The target is the HigB-like toxin from Pseudomonas.

Target sequence: MLTSKSFKSKALKRLNSGDVSKVHPDHVEVIQDILAIMKATSALQDVDLPGMRLHSWKGGGDKKAKTWSLDVSGNFRLLFKHDKETGLFYDLDYDDPH

Starting nanobody (VHH), numbered sequentially along the chain: QVQLVESGGGMVQPGGSLRLSCAASGFTVGSVIMSWVRRAPGKGPEWVSTIYTSGGYTSYADSVKGRFTISRDNAKNTLYLQMNSLKPEDTALYYCTAFILVVVVGVVRAMDYWGQGTQVTVSS

A model of the two together, with the target as the first chain:
């Protein structure tokens, strides 16, 4: 599930409301497909798409809550947290670790 | 009922080409995320390629970039994998997969559907 409070990234928040101008054009459609899945499901494993390498993110995140990563491209990651009790995806961020 | 049926596999020499097909039923090919995954003898599944719902975006494993092309034909409800410049390490059972959101006991879950696979063998 997603809410208006799910987005850490302003670029992703704008993308979710239809403003694609802050997201790399090559990533818009892939991220929109991921967001559609997150809106529909409560389960973390439902975003474990082939080729996106869902994994825990070591480079950041709160020690109290695990940060997850999906590969958008070779250079860009979608980062997020998931609350198992509520099914909420939150702290969504869009990052180029390079 | 969701069904995926792969075809077009076979034996080919190194440097050759094959085109795999995946005939889908029970859903519309362009409406879901679809992938090719392969399993070489004695190895676990290896992701090959994905096509997203918009049809404009595709992604590939580094090992196949520039050699393989994923595509679909919505009129035939069929997914394709064009494989060029084939290498012995491409030898595997190739599966078509579909990532479909379904309602299970009032809850939306993602289900990953697989075909039976088609064998590709690249040898001299």

All structures and changes in binding described here are computed predictions, not measurements.

## Variant 1: position 109

With serine in place of Arg109 in CDR3, the nanobody ranks far worse than the starting design. The arginine lies against the target's Ala43 and forms a salt bridge with its Asp46. Serine is short and uncharged, and the variant cannot be placed reliably on the target, which suggests that the arginine anchors this loop.

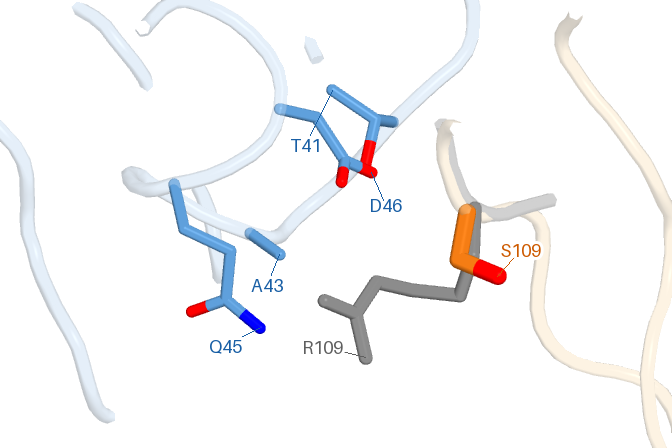
Serine in place of Arg109 near target Thr41, Ala43, Gln45 and Asp46, with the old side chain gray, the new one orange and target residues blue. The close-ups each come from a single predicted structure, whose polar contacts are dashed; the text counts only contacts that most of the models share.

## Variant 2: position 110

Valine in place of Ala110 in CDR3 ranks better and is carried forward. It keeps alanine's packing and backbone hydrogen bond with target Asp46 and also reaches target Ile37, a hydrophobic contact that probably explains the gain. Nearby, the binder's Leu101 moves from Ile37 to target Ala40, its Phe99 leaves Ile37, and its Ser35 leaves target Pro50.

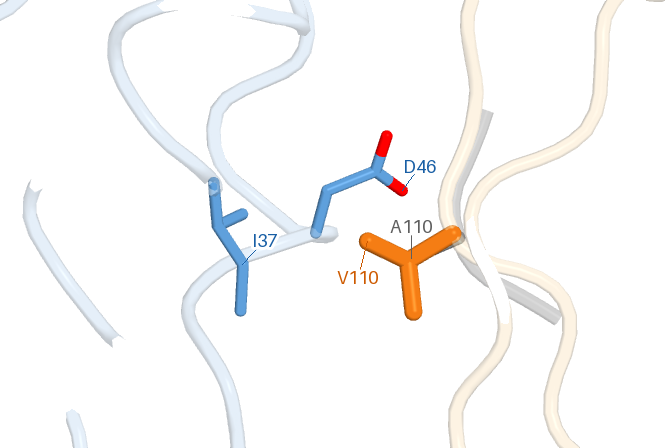
Valine in place of Ala110, beside target Ile37 and Asp46.

## Variant 3: positions 52, 54, 99 and 109

This variant puts asparagine in place of Tyr52, aspartate in place of Ser54, isoleucine in place of Phe99 and tyrosine in place of Arg109. It ranks far worse than the best design so far, with no dependable binding arrangement. Losing the salt bridge could be enough, but the ring against target Val30 and Asp33 also goes, and a negative charge arrives near target Glu29.

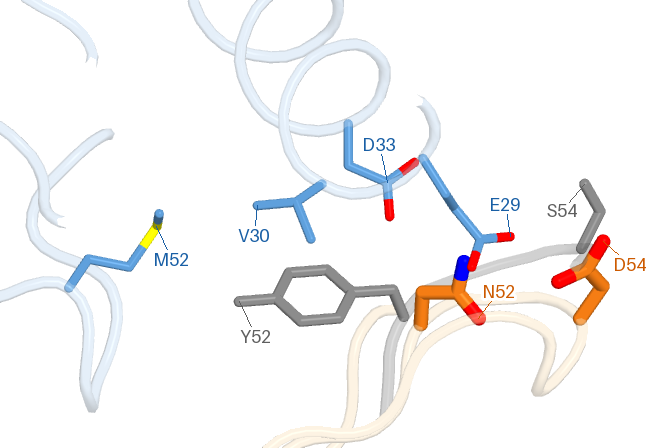
Asparagine in place of Tyr52 and aspartate in place of Ser54, overlaid on the earlier pose near target Glu29, Val30 and Asp33.

## Variant 4: position 53

Alanine in place of Thr53 in CDR2 ranks worse. The backbone hydrogen bond to target Asp33 survives, but threonine's side-chain hydrogen bond and packing there are lost. The binder's Gly55 and Gly56 also lose their backbone hydrogen bonds to target Glu29, so threonine appears to help seat the whole loop.

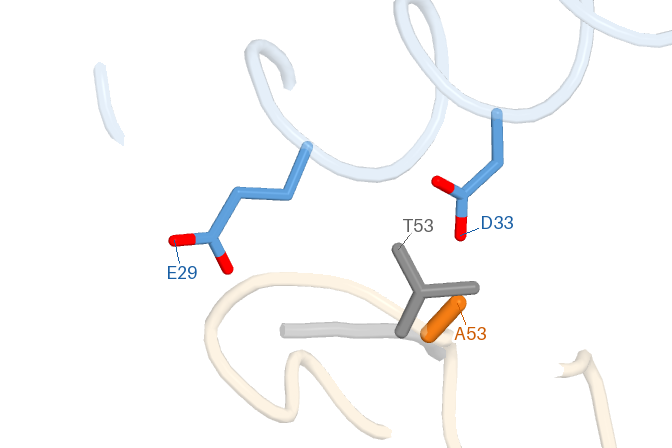
Alanine in place of Thr53, with target Glu29 and Asp33.

## Variant 5: positions 57 and 109

Together, phenylalanine in place of Tyr57 and lysine in place of Arg109 rank far worse. Tyr57 in CDR2 rests on target Asp26, Glu29 and Val30, but the variant's contacts are too uncertain to read. Lysine keeps the charge yet may not match the reach and hydrogen bonding of arginine at target Asp46, although neither mutation is tested alone.

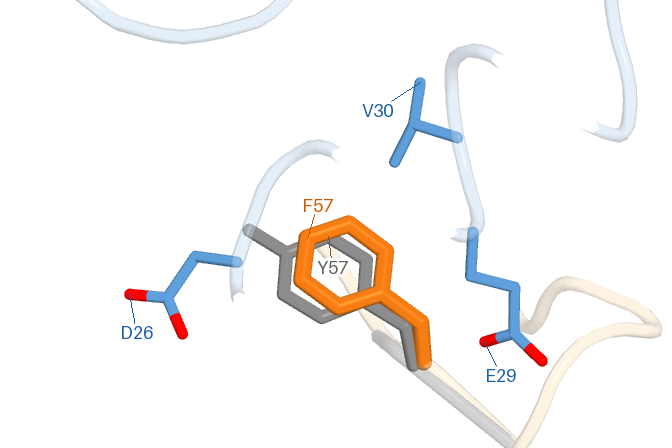
Phenylalanine in place of Tyr57, overlaid on the earlier pose beside target Asp26, Glu29 and Val30.

## Variant 6: positions 33 and 52

Leucine in place of Ile33 in CDR1 and leucine in place of Tyr52 in CDR2 give a design that ranks far worse. Both original residues touch target Asp33, and the tyrosine also covers target Val30. No convincing complex emerges, perhaps because leucine cannot reproduce the flat ring or the branching of isoleucine.

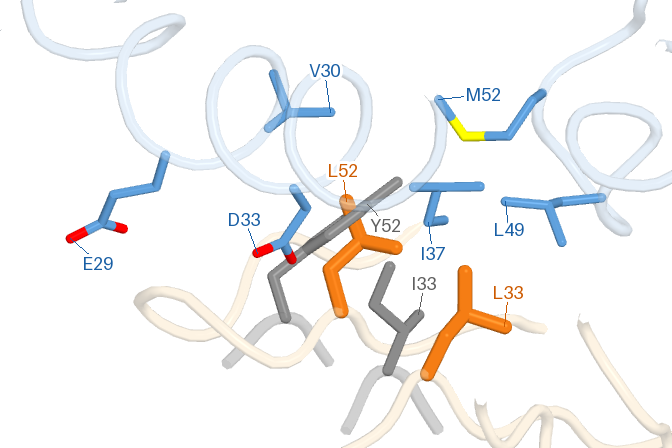
Leucine in place of both Tyr52 and Ile33, near target Val30, Asp33, Ile37 and Leu49.

## Variant 7: position 52

Phenylalanine in place of Tyr52 ranks about the same, and the best design so far is unchanged. The new ring sits on target Val30 and Asp33 as the old one does, so the hydroxyl seems to contribute little.

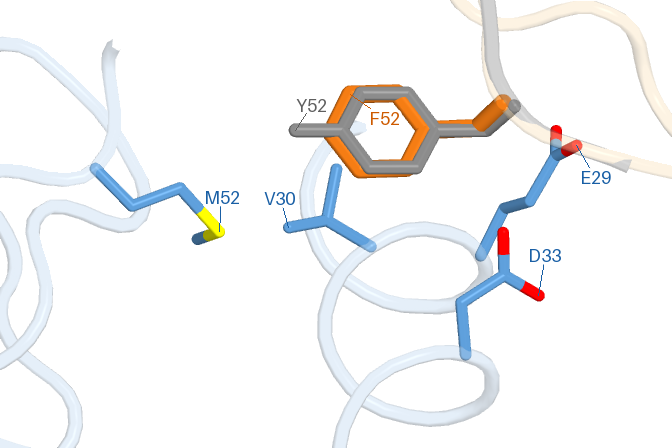
Phenylalanine in place of Tyr52, with target Glu29, Val30, Asp33 and Met52.

## Variant 8: positions 52 and 57

With methionine in place of both Tyr52 and Tyr57, the design ranks far worse. The tyrosines cover the target helix at Asp26, Glu29, Val30 and Asp33, and without them the nanobody's placement is uncertain. Flexible chains may be poor substitutes for these rings, though either mutation could be responsible.

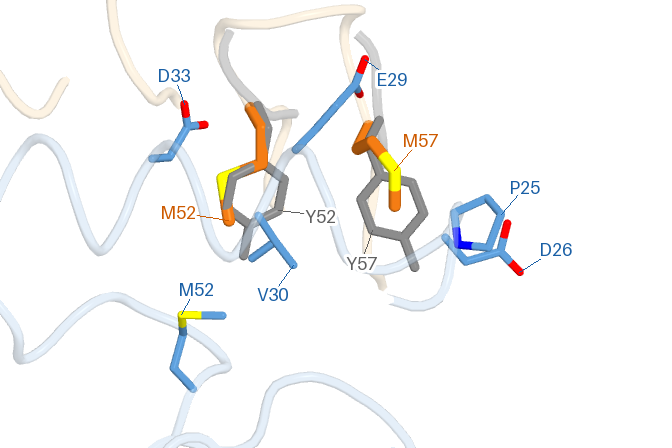
Methionine in place of Tyr57 and Tyr52, near target Asp26, Glu29, Val30 and Asp33.

## Variant 9: positions 54 and 55

Lysine in place of Ser54, paired with proline in place of Gly55, ranks far worse. Ser54 only grazes target Glu29, while Gly55 hydrogen-bonds to it through the backbone. The variant gives no trustworthy pose. Proline lacks an amide hydrogen and restricts loop shape, making it a plausible cause, but lysine may contribute.

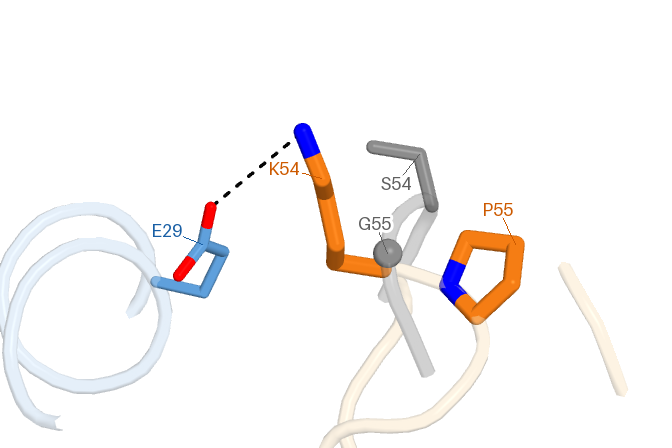
Lysine in place of Ser54 and proline in place of Gly55, beside target Glu29.

## Variant 10: positions 55 and 101

Combining isoleucine in place of Gly55 with valine in place of Leu101 ranks far worse. The original residues meet target Glu29 and Ala40 respectively, and their replacements cannot be located with confidence. Isoleucine branches close to the backbone and may strain the CDR2 turn, or the shorter valine may fall short of Ala40.

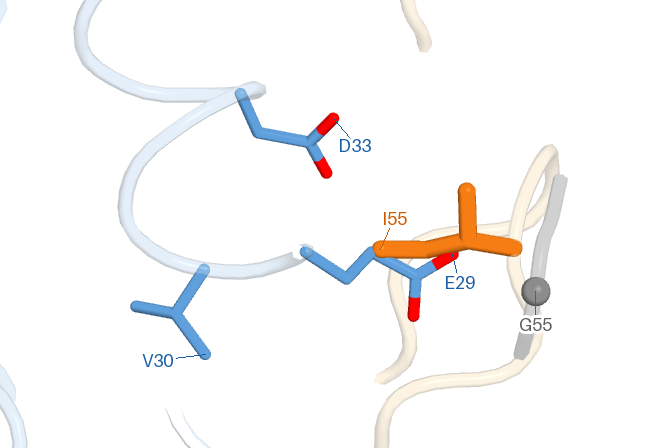
Isoleucine in place of Gly55, overlaid on the earlier pose near target Glu29, Val30 and Asp33.

## Variant 11: positions 99 and 109

Here CDR3 takes leucine in place of Phe99 and glutamine in place of Arg109, and the result ranks far worse. Phe99 lies against target Leu49 and Pro50, but the new complex is too poorly defined to show whether leucine does. The neutral glutamine is the likelier cause, since it cannot form a salt bridge with target Asp46.

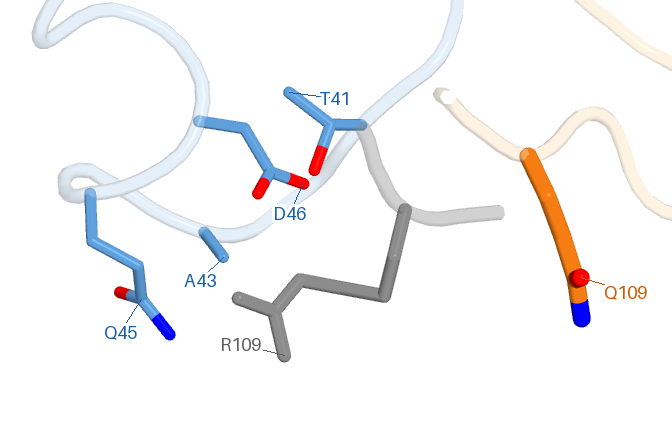
Glutamine in place of Arg109, with target Thr41, Ala43, Gln45 and Asp46.

## Variant 12: positions 52 and 55

Phenylalanine in place of Tyr52, now with arginine in place of Gly55, ranks better, and both mutations are kept. Phe52 adds target Glu29 to its packing, Arg55 retains the backbone hydrogen bond to Glu29, and the binder's Ser54 gains backbone and side-chain hydrogen bonds to it.

Since phenylalanine alone changes little, the gain probably comes from arginine or from the pairing. A positive charge should suit this acidic helix, although no new salt bridge appears.

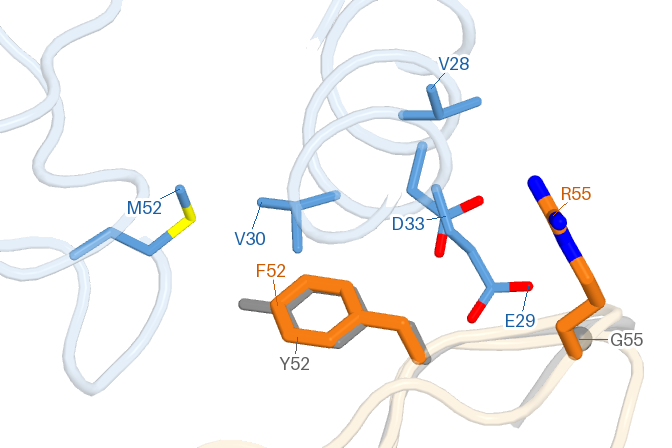
Phenylalanine in place of Tyr52 and arginine in place of Gly55, near target Glu29, Val30 and Asp33.

## Variant 13: positions 54 and 110

A design with asparagine in place of Ser54 and tyrosine in place of Val110 ranks far worse. It finds no well-defined position on the target. Tyrosine may be too large for valine's space between target Ile37 and Asp46, while asparagine may disturb the hydrogen bonds that serine makes with target Glu29.

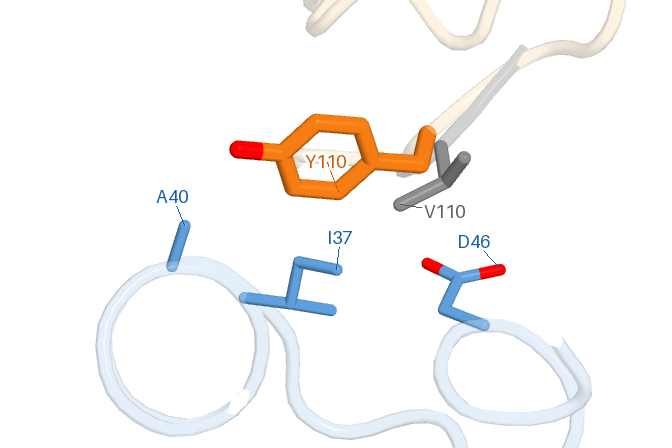
Tyrosine in place of Val110, with target Ile37, Ala40 and Asp46.

## Variant 14: positions 57 and 109

Phenylalanine in place of Tyr57 and glycine in place of Arg109 together rank far worse. The predicted complex is unreliable. Phenylalanine preserves the ring that meets the target helix, whereas glycine removes the entire side chain that pairs with target Asp46, so suspicion again falls mainly on position 109.

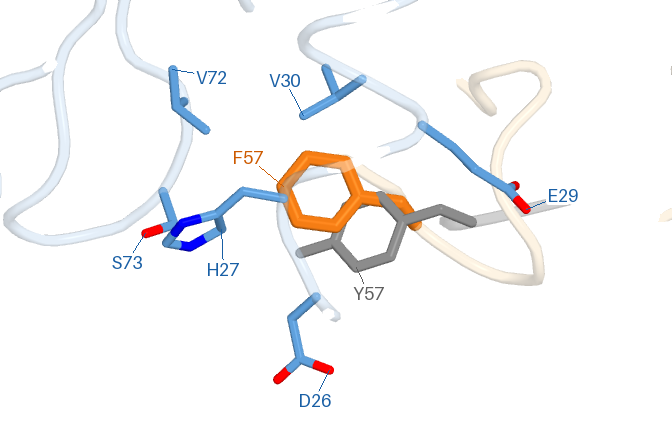
Phenylalanine in place of Tyr57, with target residues including Asp26, Glu29 and Val30.

## Variant 15: positions 99 and 109

With glutamine in place of Phe99 and serine in place of Arg109, the nanobody ranks far worse. The original side chains engage the target at Leu49 and Pro50, and at Ala43 and Asp46, but neither replacement holds a lasting contact. The binder shifts, and its Val110 leaves target Ile37. Serine alone is very costly in variant 1 and could account for this.

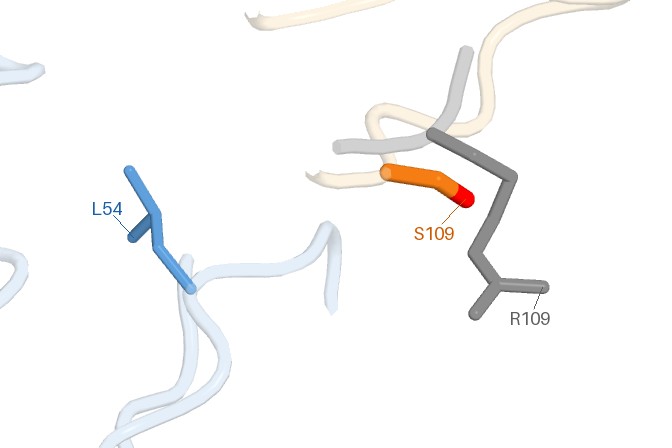
Serine in place of Arg109, with the old binder overlaid on the new pose and target Leu54 drawn.

## Variant 16: positions 99 and 112

Asparagine in place of Phe99 and threonine in place of Asp112 rank better as a pair, and both are carried forward. Asn99 keeps the contact with target Leu49 but not Pro50, which the binder's Ser35 now touches again. The binder's Tyr57 trades packing on target Val30 for a hydrogen bond to the backbone of target Pro25.

Position 112 makes no consistent contact before or after, and the contacts do not clearly explain the gain. Removing a negative charge may help against an acidic site.

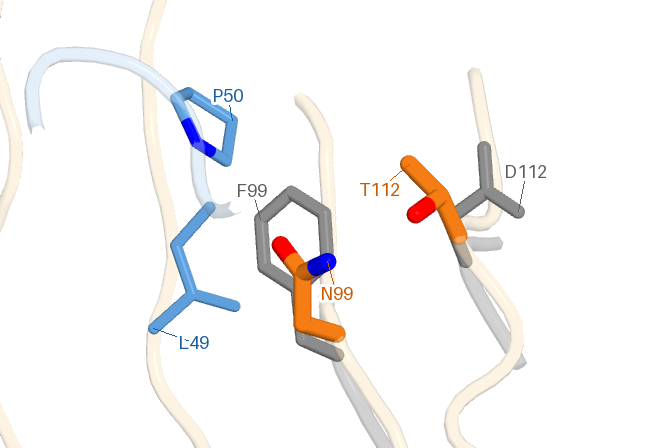
Asparagine in place of Phe99 and threonine in place of Asp112, with target Leu49 and Pro50.

## Variant 17: position 53

Arginine in place of Thr53 ranks worse. It keeps the packing and backbone hydrogen bond at target Asp33 and exchanges threonine's side-chain hydrogen bond for a salt bridge. The binder's Tyr57 also loses its bond to target Pro25 and returns to Val30. Taken with the alanine result, this suggests that a small, well-placed hydroxyl suits Asp33 better than a long, charged chain does.

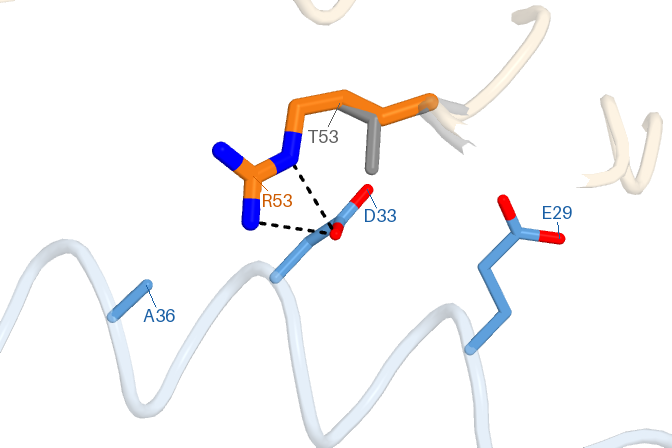
Arginine in place of Thr53, near target Glu29, Asp33 and Ala36.

## Variant 18: positions 57, 101, 103 and 105

The mutations are lysine in place of Tyr57, threonine in place of both Leu101 and Val103, and glycine in place of Val105. The variant ranks better and becomes the best design so far.

Lys57 keeps the packing on target Asp26 and Glu29 and the backbone bond to Glu29, but loses the bond to Pro25. The binder's Thr53 gains a backbone bond to Glu29 as its Ser54 loses a side-chain bond there. In CDR3, position 101 leaves target Ala40, Val108 loses its backbone bond to target Thr41, and positions 103 and 105 still make no stable contact. Lysine's charge may complement the helix, but the contacts give no clear explanation and no single mutation can be credited.

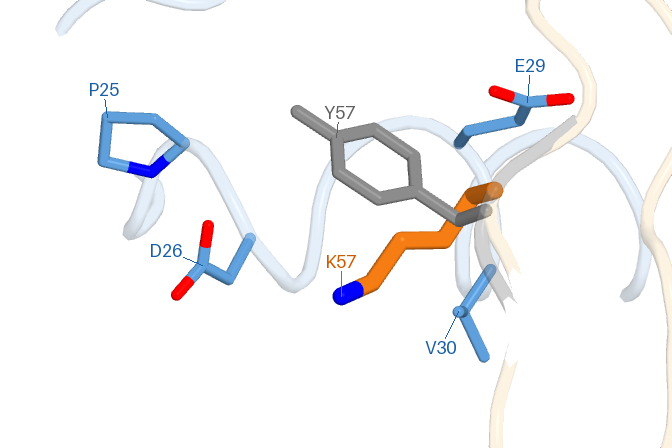
Lysine in place of Tyr57, with target Pro25, Asp26, Glu29 and Val30.

## Variant 19: position 109

Putting phenylalanine in place of Arg109 makes the design rank worse. The ring only brushes target Thr41 and Asp46, and both the salt bridge and the packing on target Ala43 disappear. Bulk apparently cannot replace arginine's charge and reach.

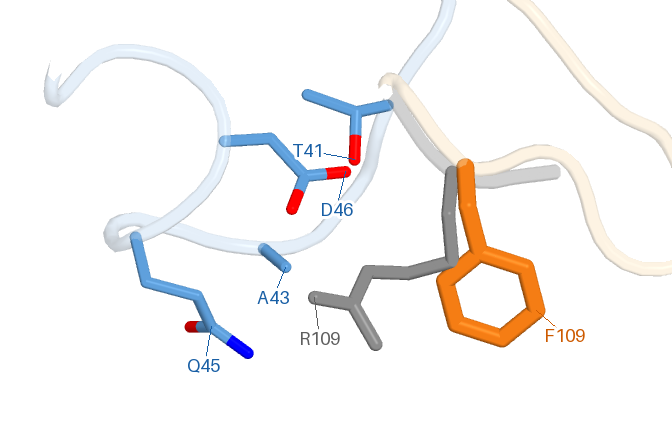
Phenylalanine in place of Arg109, near target Thr41, Ala43, Gln45 and Asp46.

## The resulting design

Variant 18 is the best design overall and ranks far better than the start, with a confidently predicted interface. It combines the mutations of variants 2, 12, 16 and 18.

Final sequence: QVQLVESGGGMVQPGGSLRLSCAASGFTVGSVIMSWVRRAPGKGPEWVSTIFTSRGKTSYADSVKGRFTISRDNAKNTLYLQMNSLKPEDTALYYCTANITVTVGGVVRVMTYWGQGTQVTVSS

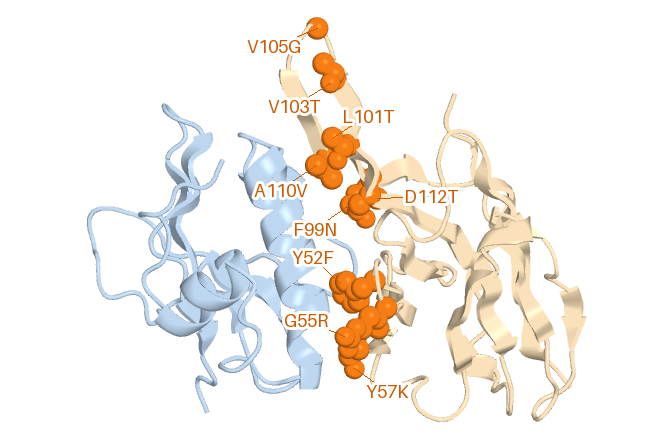
The whole final complex, with the target pale blue, the binder pale orange and the side chains that differ from the start as orange spheres.

## What this target wants

In CDR3, the predictions favor arginine at 109, paired with target Asp46. Every variant that replaces it ranks worse or far worse. Next to it, they favor valine at 110, a modest hydrophobic side chain that reaches target Ile37. The binder's Val108 covers target Ala40, while its Ser35, Trp47 and Asn99 meet the target loop from Leu49 to Gly51. Position 99 need not be aromatic.

In CDR2, they favor a loop whose backbone hydrogen-bonds to target Glu29, with threonine at 53 bonding to target Asp33 and an aromatic ring at 52 over target Val30 and Asp33. The best design also has basic residues at 55 and 57 and no acid at 112. That fits an acidic site, though each of these mutations is tested only alongside others.

The predictions argue against replacing Arg109 or Thr53, even when the replacement at 53 offers a salt bridge. On the weaker evidence of combined mutations, they also disfavor a non-aromatic residue at 52, proline or isoleucine at 55, larger residues in place of Ser54, and a bulky ring at 110.